# Mutating a minibinder against a Kocuria ArsR/SmtB family transcription factor

The surface covered by the binder was largely helical and rich in leucine, bordered by two short glycine-containing loops. It belonged to an ArsR/SmtB family transcription factor from Kocuria.

Target sequence: MNRSLARPTPAEPVSSLTEVLSALGNPVRLAVVVEVATRGPLSPGEIQVGVAASTLSQHLGVLRRAGIIRQETVGLRRPCHLRRKELSAGFPGLLDCVLELAEGSH

Starting binder sequence: MSKKIFEKFSDKFEEHAEQFLNYFEEFARSIPTASDLPEEEREVIKDFFSVFSKALEKLKESKNKSIKEKALKLLEFFEKFLKN

The predicted pose of the binder on its target:
């Protein structure tokens, strides 16, 4: 049966600190994270960060592999969610400090 | 008060700045010191510094001595690391 719904995130938080910080250390990816953090779950077409759709798709892949976002397919939509609980469990305060510093930089 | 979100985070700015610097110190310690990094990993660290160097520059001007010294040391570390 293909009735299994979303499983829990892996027991490990996300990725290593190095991988998470590297994923956030790109201006486009940081802007994406800020958008999703402030506006809630967004499909790729709703994310406006000034790059082509194929470039955005590549950046979303990096964020997903680092465990910062997850995407679900819901009908024709693929909303991006911040994995805020998992990041907070593995790296308390990290996402909050990055978001605050990012908002202050621009 | 359309900037309420910024004001909320800035009320905790110093706490976040200290957490930020602690994570960046841990990140800096994880970088192999004298070993040759693959070019791909050097580019990742370069991109990371390019994004966060402005934040570190701001934090080195903090009135909090601990934050100021940590930010200065991190700036010196990354600039030296990426110089070569």
């Amino acid at each position: 049966m293909n009735r299994s719904l979303a499983r829990p995130t892996p027991a490990e938080p996300v990725s290593s600190l190095t991988e998470v910080l590297s994923a956030l250390g790109n201006p486009v990816r940081l802007a994406v994270v800020v958008e999703v953090a402030t506006r809630g779950p967004l499909s790729p077409g709703e994310i406006q960060v000034g790059v082509a759709a194929s470039t955005l798709s590549q950046h979303l892949g990096v964020l997903r592999r680092a465990g910062i976002i997850r995407q679900e397919t819901v009908g024709l939509r693929r909303p991006c969610h911040l994995r805020r609980k998992e990041l907070s469990a593995g790296f308390p305060g990290l996402l909050d400090c990055v978001l605050e510093l990012a908002e202050g930089s621009h | 008060m359309s900037k309420k979100i910024f004001e909320k985070f800035s009320d905790k700015f110093e706490e976040h700045a200290e957490q930020f610097l602690n994570y960046f110190e841990e990140f800096a310690r994880s970088i192999p010191t004298a070993s040759d990094l693959p070019e791909e990993e050097r580019e990742v660290i370069k991109d990371f510094f390019s994004v966060f160097s402005k934040a570190l520059e701001k934090l080195k001007e903090s009135k909090n001595k601990s934050i100021k010294e940590k930010a200065l040391k991190l700036l010196e570390f990354f600039e030296k690391f990426l110089k070569n």

The 84-residue minibinder met this surface with its first two helices. Below, residues belong to the binder unless labelled as the target's. Every structure, and every gain, loss or tie in binding, was computed rather than measured.

## 1. H16Y and V51L

H16 in helix 1 rested against target D96 and C97, and V51 in helix 2 covered target G25, N26 and P27. With H16Y and V51L made, binding was predicted to be poorer. No reliable pose emerged, so crowding by the larger side chains was only a possibility.

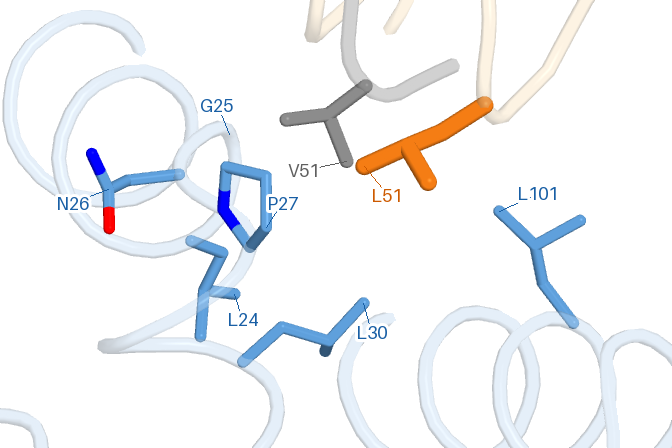
V51L beside target L24, G25, N26 and P27, with the old side chain gray, the new one orange and target residues blue. Dashes in these pictures mark polar contacts in a single prediction; a bond that most other predictions lack is treated as absent in the text.

## 2. Q19F, V44D and F52I

Q19 in helix 1 grazed target P92 and G93; in helix 2, V44 met target S22 and F52 met target L24 and V98. In silico, Q19F, V44D and F52I lowered affinity sharply. The binder could not be placed confidently; a partly buried charge or the lost aromatic ring may have contributed.

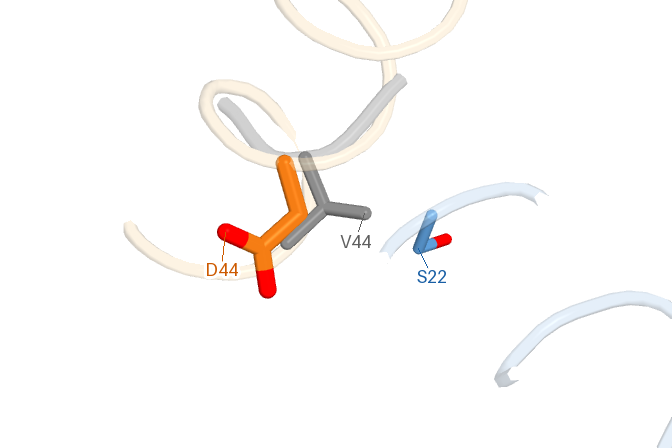
V44D near target S22, with the variant laid onto the parent's pose.

## 3. F20M and F48Y

F20 in helix 1 lay against target C97 and L101, and F48 in helix 2 against target L21. In the prediction, F20M with F48Y seemed to hurt binding. Without a dependable pose, contacts could not explain the result.

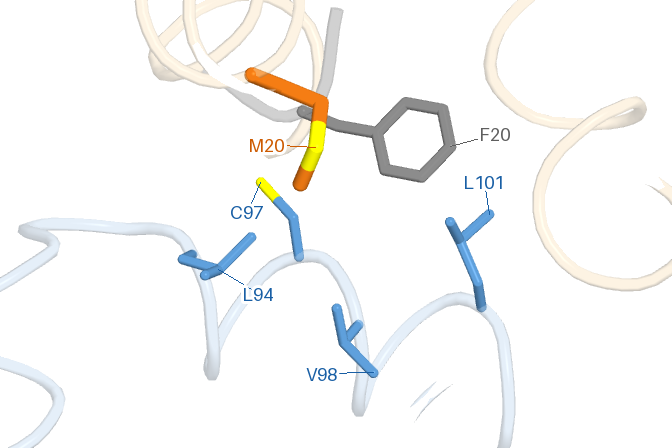
F20M among target L94, C97, V98 and L101.

## 4. M1N, K3S and F6V

Neither the terminal M1 nor K3 and F6 in helix 1 touched the target consistently. Computationally, the binder carrying M1N, K3S and F6V bound more favorably than the starting design, and it became the parent. The new residues also lacked steady contacts, and V44 left target S22, so the interface offered no clear explanation.

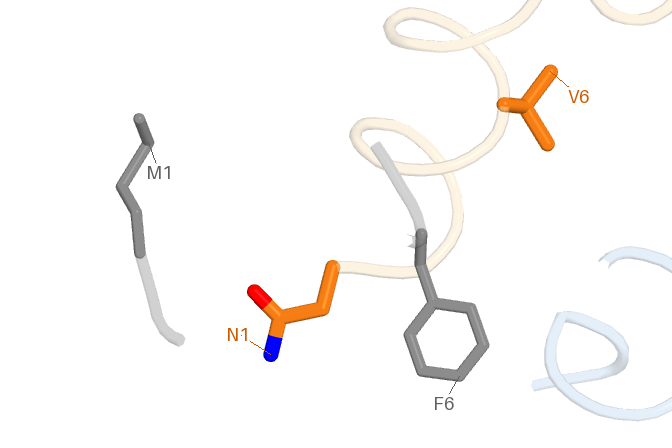
F6V and M1N, with the old binder laid onto the new pose and no target residue close enough to draw.

## 5. F52Y and A55Q

F52 sat against target L24 and V98, and A55, a turn along helix 2, against target L101. The F52Y and A55Q mutations compromised predicted affinity. Y52 hydrogen-bonded to the backbone of target L24 and exchanged target V98 for L30, while Q55 still met target L101. Added polarity may have suited this greasy patch poorly, despite new hydrogen bonding.

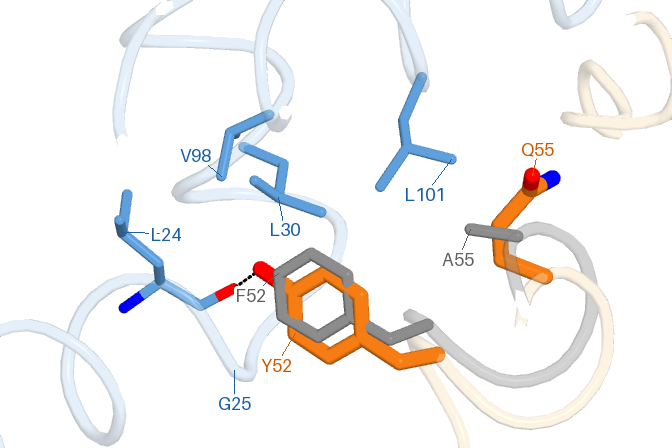
F52Y and A55Q with target L24, L30, V98 and L101.

## 6. F27K and S50E

F27 in helix 1 covered target T18 and L21, while S50 in helix 2 brushed target P27. With F27K and S50E, binding was expected to be far poorer. The pose was uncertain, but replacing a ring with a charge beside a target leucine was a plausible cause.

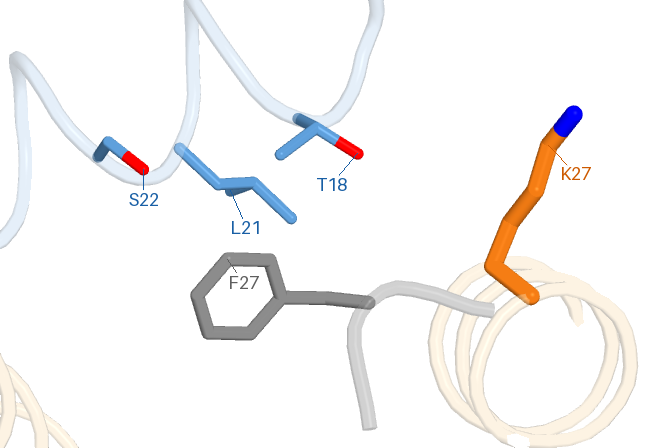
F27K near target T18, L21 and S22, superimposed on the parent's pose.

## 7. Q19Y, D47G and V51Q

In this parent, Q19 hydrogen-bonded to the backbone of target P92, D47 in helix 2 bonded to target N26, and V51 spanned target G25 to P27. In silico, Q19Y, D47G and V51Q lowered affinity. Y19 leaned on target P92 and G93, but those hydrogen bonds vanished and Q51 kept only target G25. A looser hold on the target's loops probably contributed.

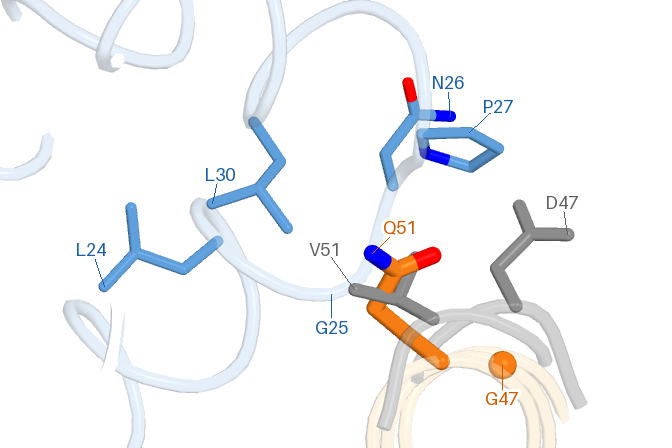
V51Q and D47G beside target G25, N26 and P27.

## 8. H16V, F20I and F24I

Along helix 1, H16 touched target C97, F20 nestled among target L94, C97, V98 and L101, and F24 met target L21. Modelled together, H16V, F20I and F24I seemed to hurt binding. I20 retained only target C97, and V16 and I24 made no lasting contact. The shorter, beta-branched side chains apparently lacked the necessary reach.

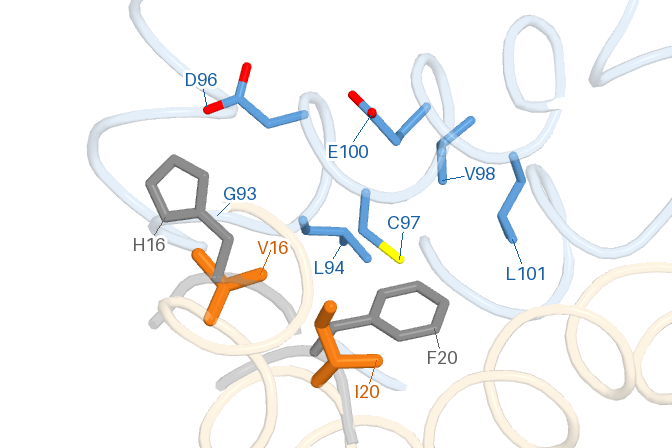
F20I and H16V facing target L94, C97, V98 and L101.

## 9. S50D and V51L

S50 skimmed target P27, and V51 lay across target G25 to P27. Computationally, the variant carrying S50D and V51L bound less favorably than the parent. D50 had no steady partner and L51 additionally reached target L30, but F48 lost its backbone hydrogen bond to target G25, and F20 and F24 lost packing. The bulkier leucine may have nudged the binder out of position.

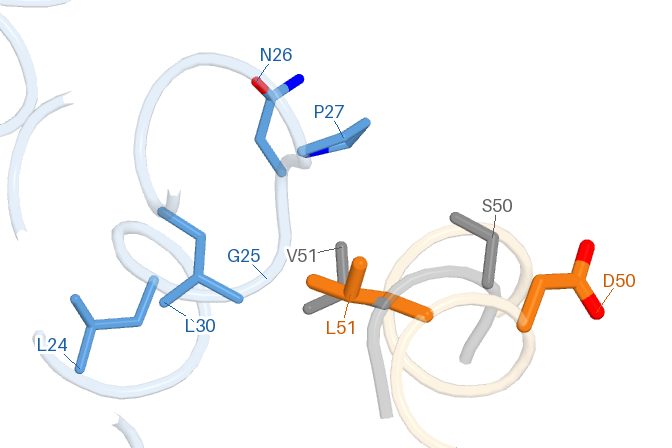
V51L and S50D with target G25, N26, P27 and L30.

## 10. F9V and F27Y

F9 in helix 1 scarcely reached target E100, while F27 rested on target T18 and L21. The F9V and F27Y mutations left predicted affinity about unchanged and were not kept. V9 made no steady contact and Y27 preserved the packing, suggesting that the ring at 27 could accommodate a hydroxyl.

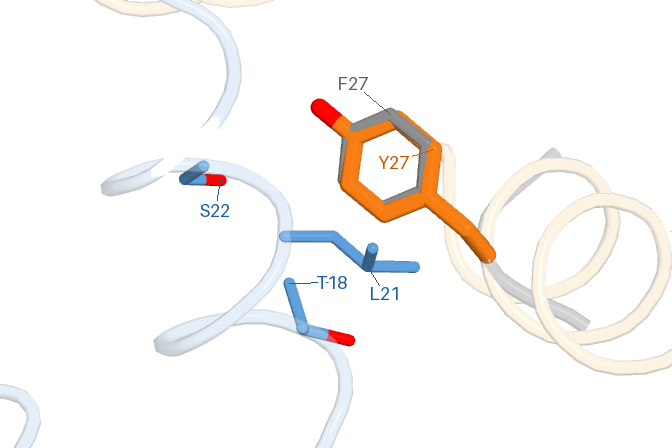
F27Y beside target T18, L21 and S22.

## 11. Y23S, E26D and A55N

Y23 in helix 1 lay among target L17, F91 and L94 and hydrogen-bonded to the backbone of target P92. E26 touched target L17, and A55 target L101. With Y23S, E26D and A55N made, binding was predicted to be much poorer. No trustworthy pose resulted; losing the well-connected tyrosine was a likely cause, though it was not tested alone.

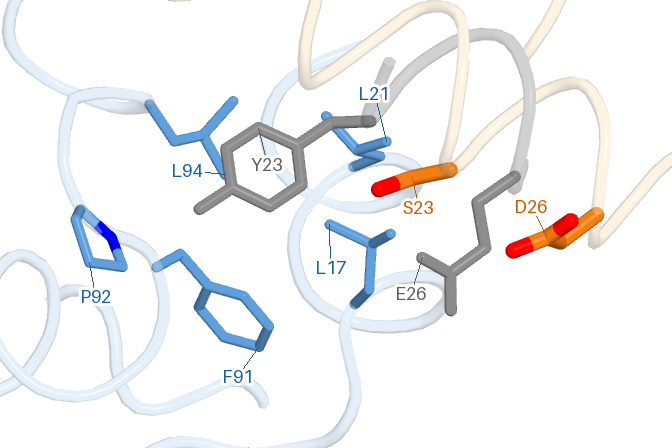
Y23S and E26D near target L17, F91, P92 and L94, overlaid on the parent's pose.

## 12. I5F and D47G

I5 in helix 1 had no stable target contact, whereas D47 hydrogen-bonded to target N26. In silico, I5F and D47G reduced affinity. F5 stayed off the interface, and G47 only grazed target G25. The lost bond, or glycine's tendency to loosen helices, may have been responsible.

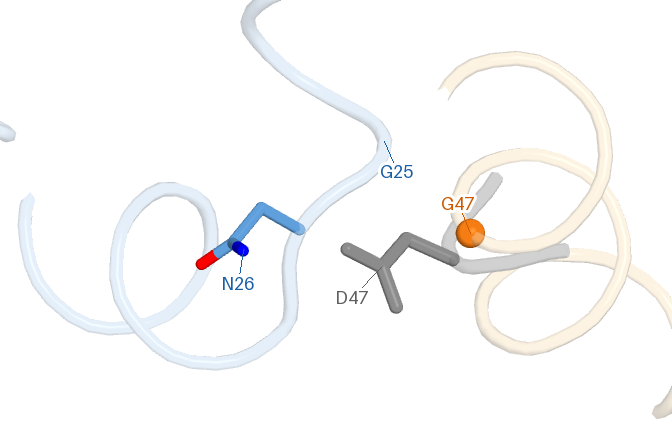
D47G beside target G25 and N26.

## 13. E26I and D47A

E26 leaned on target L17, and D47 bonded to target N26. In the model, E26I with D47A seemed to hurt binding badly. I26 kept its contact, but A47 lost the hydrogen bond, as did Q19 with target P92, and packing by F20 and F24 thinned. Since alanine favors helices, the missing aspartate looked like a common thread with the glycine variants, although E26I could also have contributed.

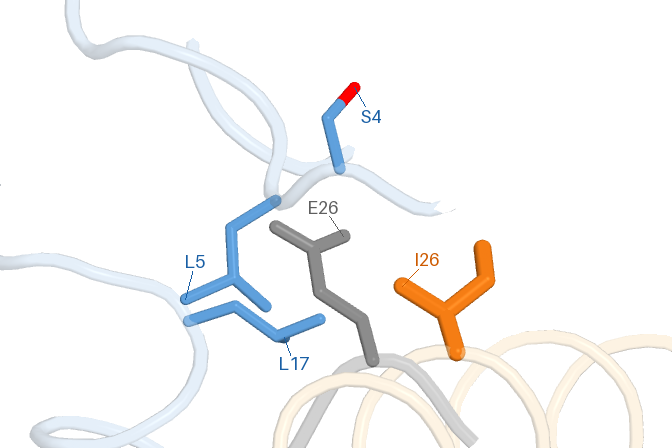
E26I with target S4, L5 and L17.

## 14. H16N, F52V and K58H

H16 met target C97, F52 met target L24 and V98, and K58 in helix 2 brushed target G104. Computationally, the binder carrying H16N, F52V and K58H compared unfavorably with the parent. N16 and H58 had no persistent contacts, V52 only skimmed target L101, and F13 and F20 lost packing. The smaller residues probably left the interface underfilled.

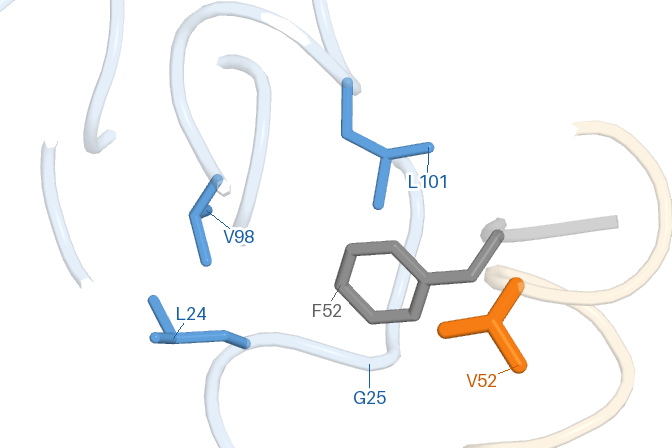
F52V among target L24, G25, V98 and L101.

## 15. H16V, F20I and V51F

H16 and F20 lay on the target helix around C97, and V51 on target G25 to P27. The H16V, F20I and V51F mutations severely compromised predicted affinity. No reliable pose was found. Lost reach in helix 1, as in variant 8, may have combined with excess bulk at position 51.

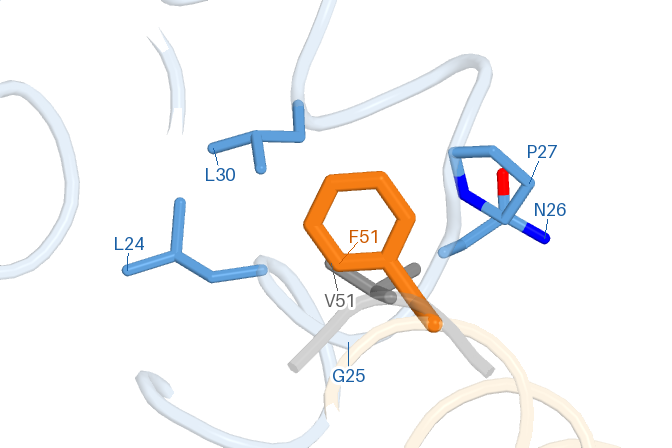
V51F beside target G25, N26, P27 and L30.

## 16. F24L and F48N

F24 and F48 both touched target L21; F48 also lay against target G25, sharing a backbone-to-backbone hydrogen bond with it. With F24L and F48N made, binding was predicted to be far better, and both were kept.

L24 still met target L21, as isoleucine had not in variant 8. N48 left that leucine but kept its hold on target G25, adding hydrogen bonds to the backbone of target S22 and G25. Elsewhere, H16 gained a bond to target E100, while Q19 lost its bond to target P92 and F20 and F52 shed some packing. Asparagine's amide plausibly satisfied exposed backbone at the end of a target helix, but neither mutation was tested alone.

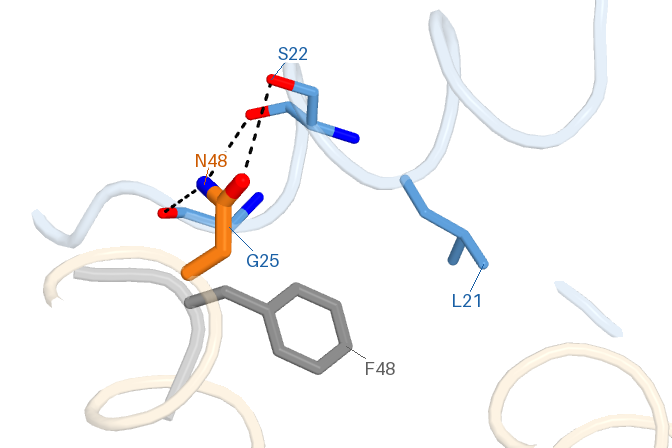
F48N with target L21, S22 and G25.

## The final design

Variant 16 was the best overall, carrying M1N, K3S, F6V, F24L and F48N. It had a confidently modelled interface and was predicted to bind far better than the starting design.

Final sequence: NSSKIVEKFSDKFEEHAEQFLNYLEEFARSIPTASDLPEEEREVIKDNFSVFSKALEKLKESKNKSIKEKALKLLEFFEKFLKN

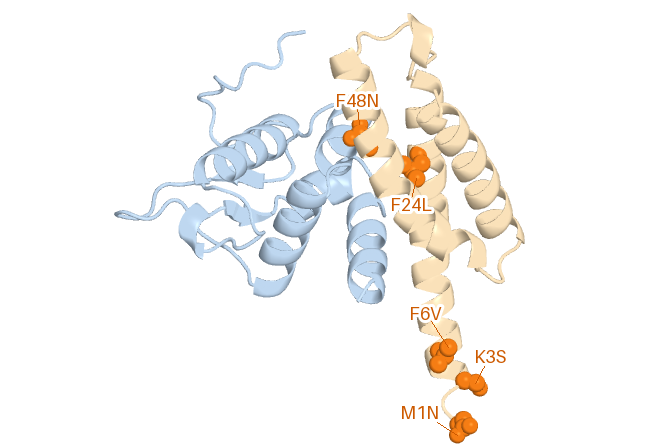
The final complex, with the target pale blue, the binder pale orange and side chains that differ from the start as orange spheres.

## What this target wanted

Because mutations always came in groups, these preferences are inferences. In helix 1, the predictions favored large rings over the hydrophobic surface: F20 against target L94, C97 and V98; Y23 against target L17, F91 and L94; and phenylalanine or tyrosine at 27 against target T18 and L21. At the rim, they favored keeping H16 near target E100 and E26 beside target L17.

In helix 2, they favored F52 against target L24, a compact valine at 51 over target G25 to P27, and a backbone-bonding asparagine at 48, paired with leucine at 24 in helix 1. Keeping D47 was also favored, although its bond to target N26 was not among the final design's contacts.

The predictions disfavored variants that shrank the side chains at 16, 20, 23 or 52, enlarged 51, placed charge at 27 or 44, or put polar amides at 55.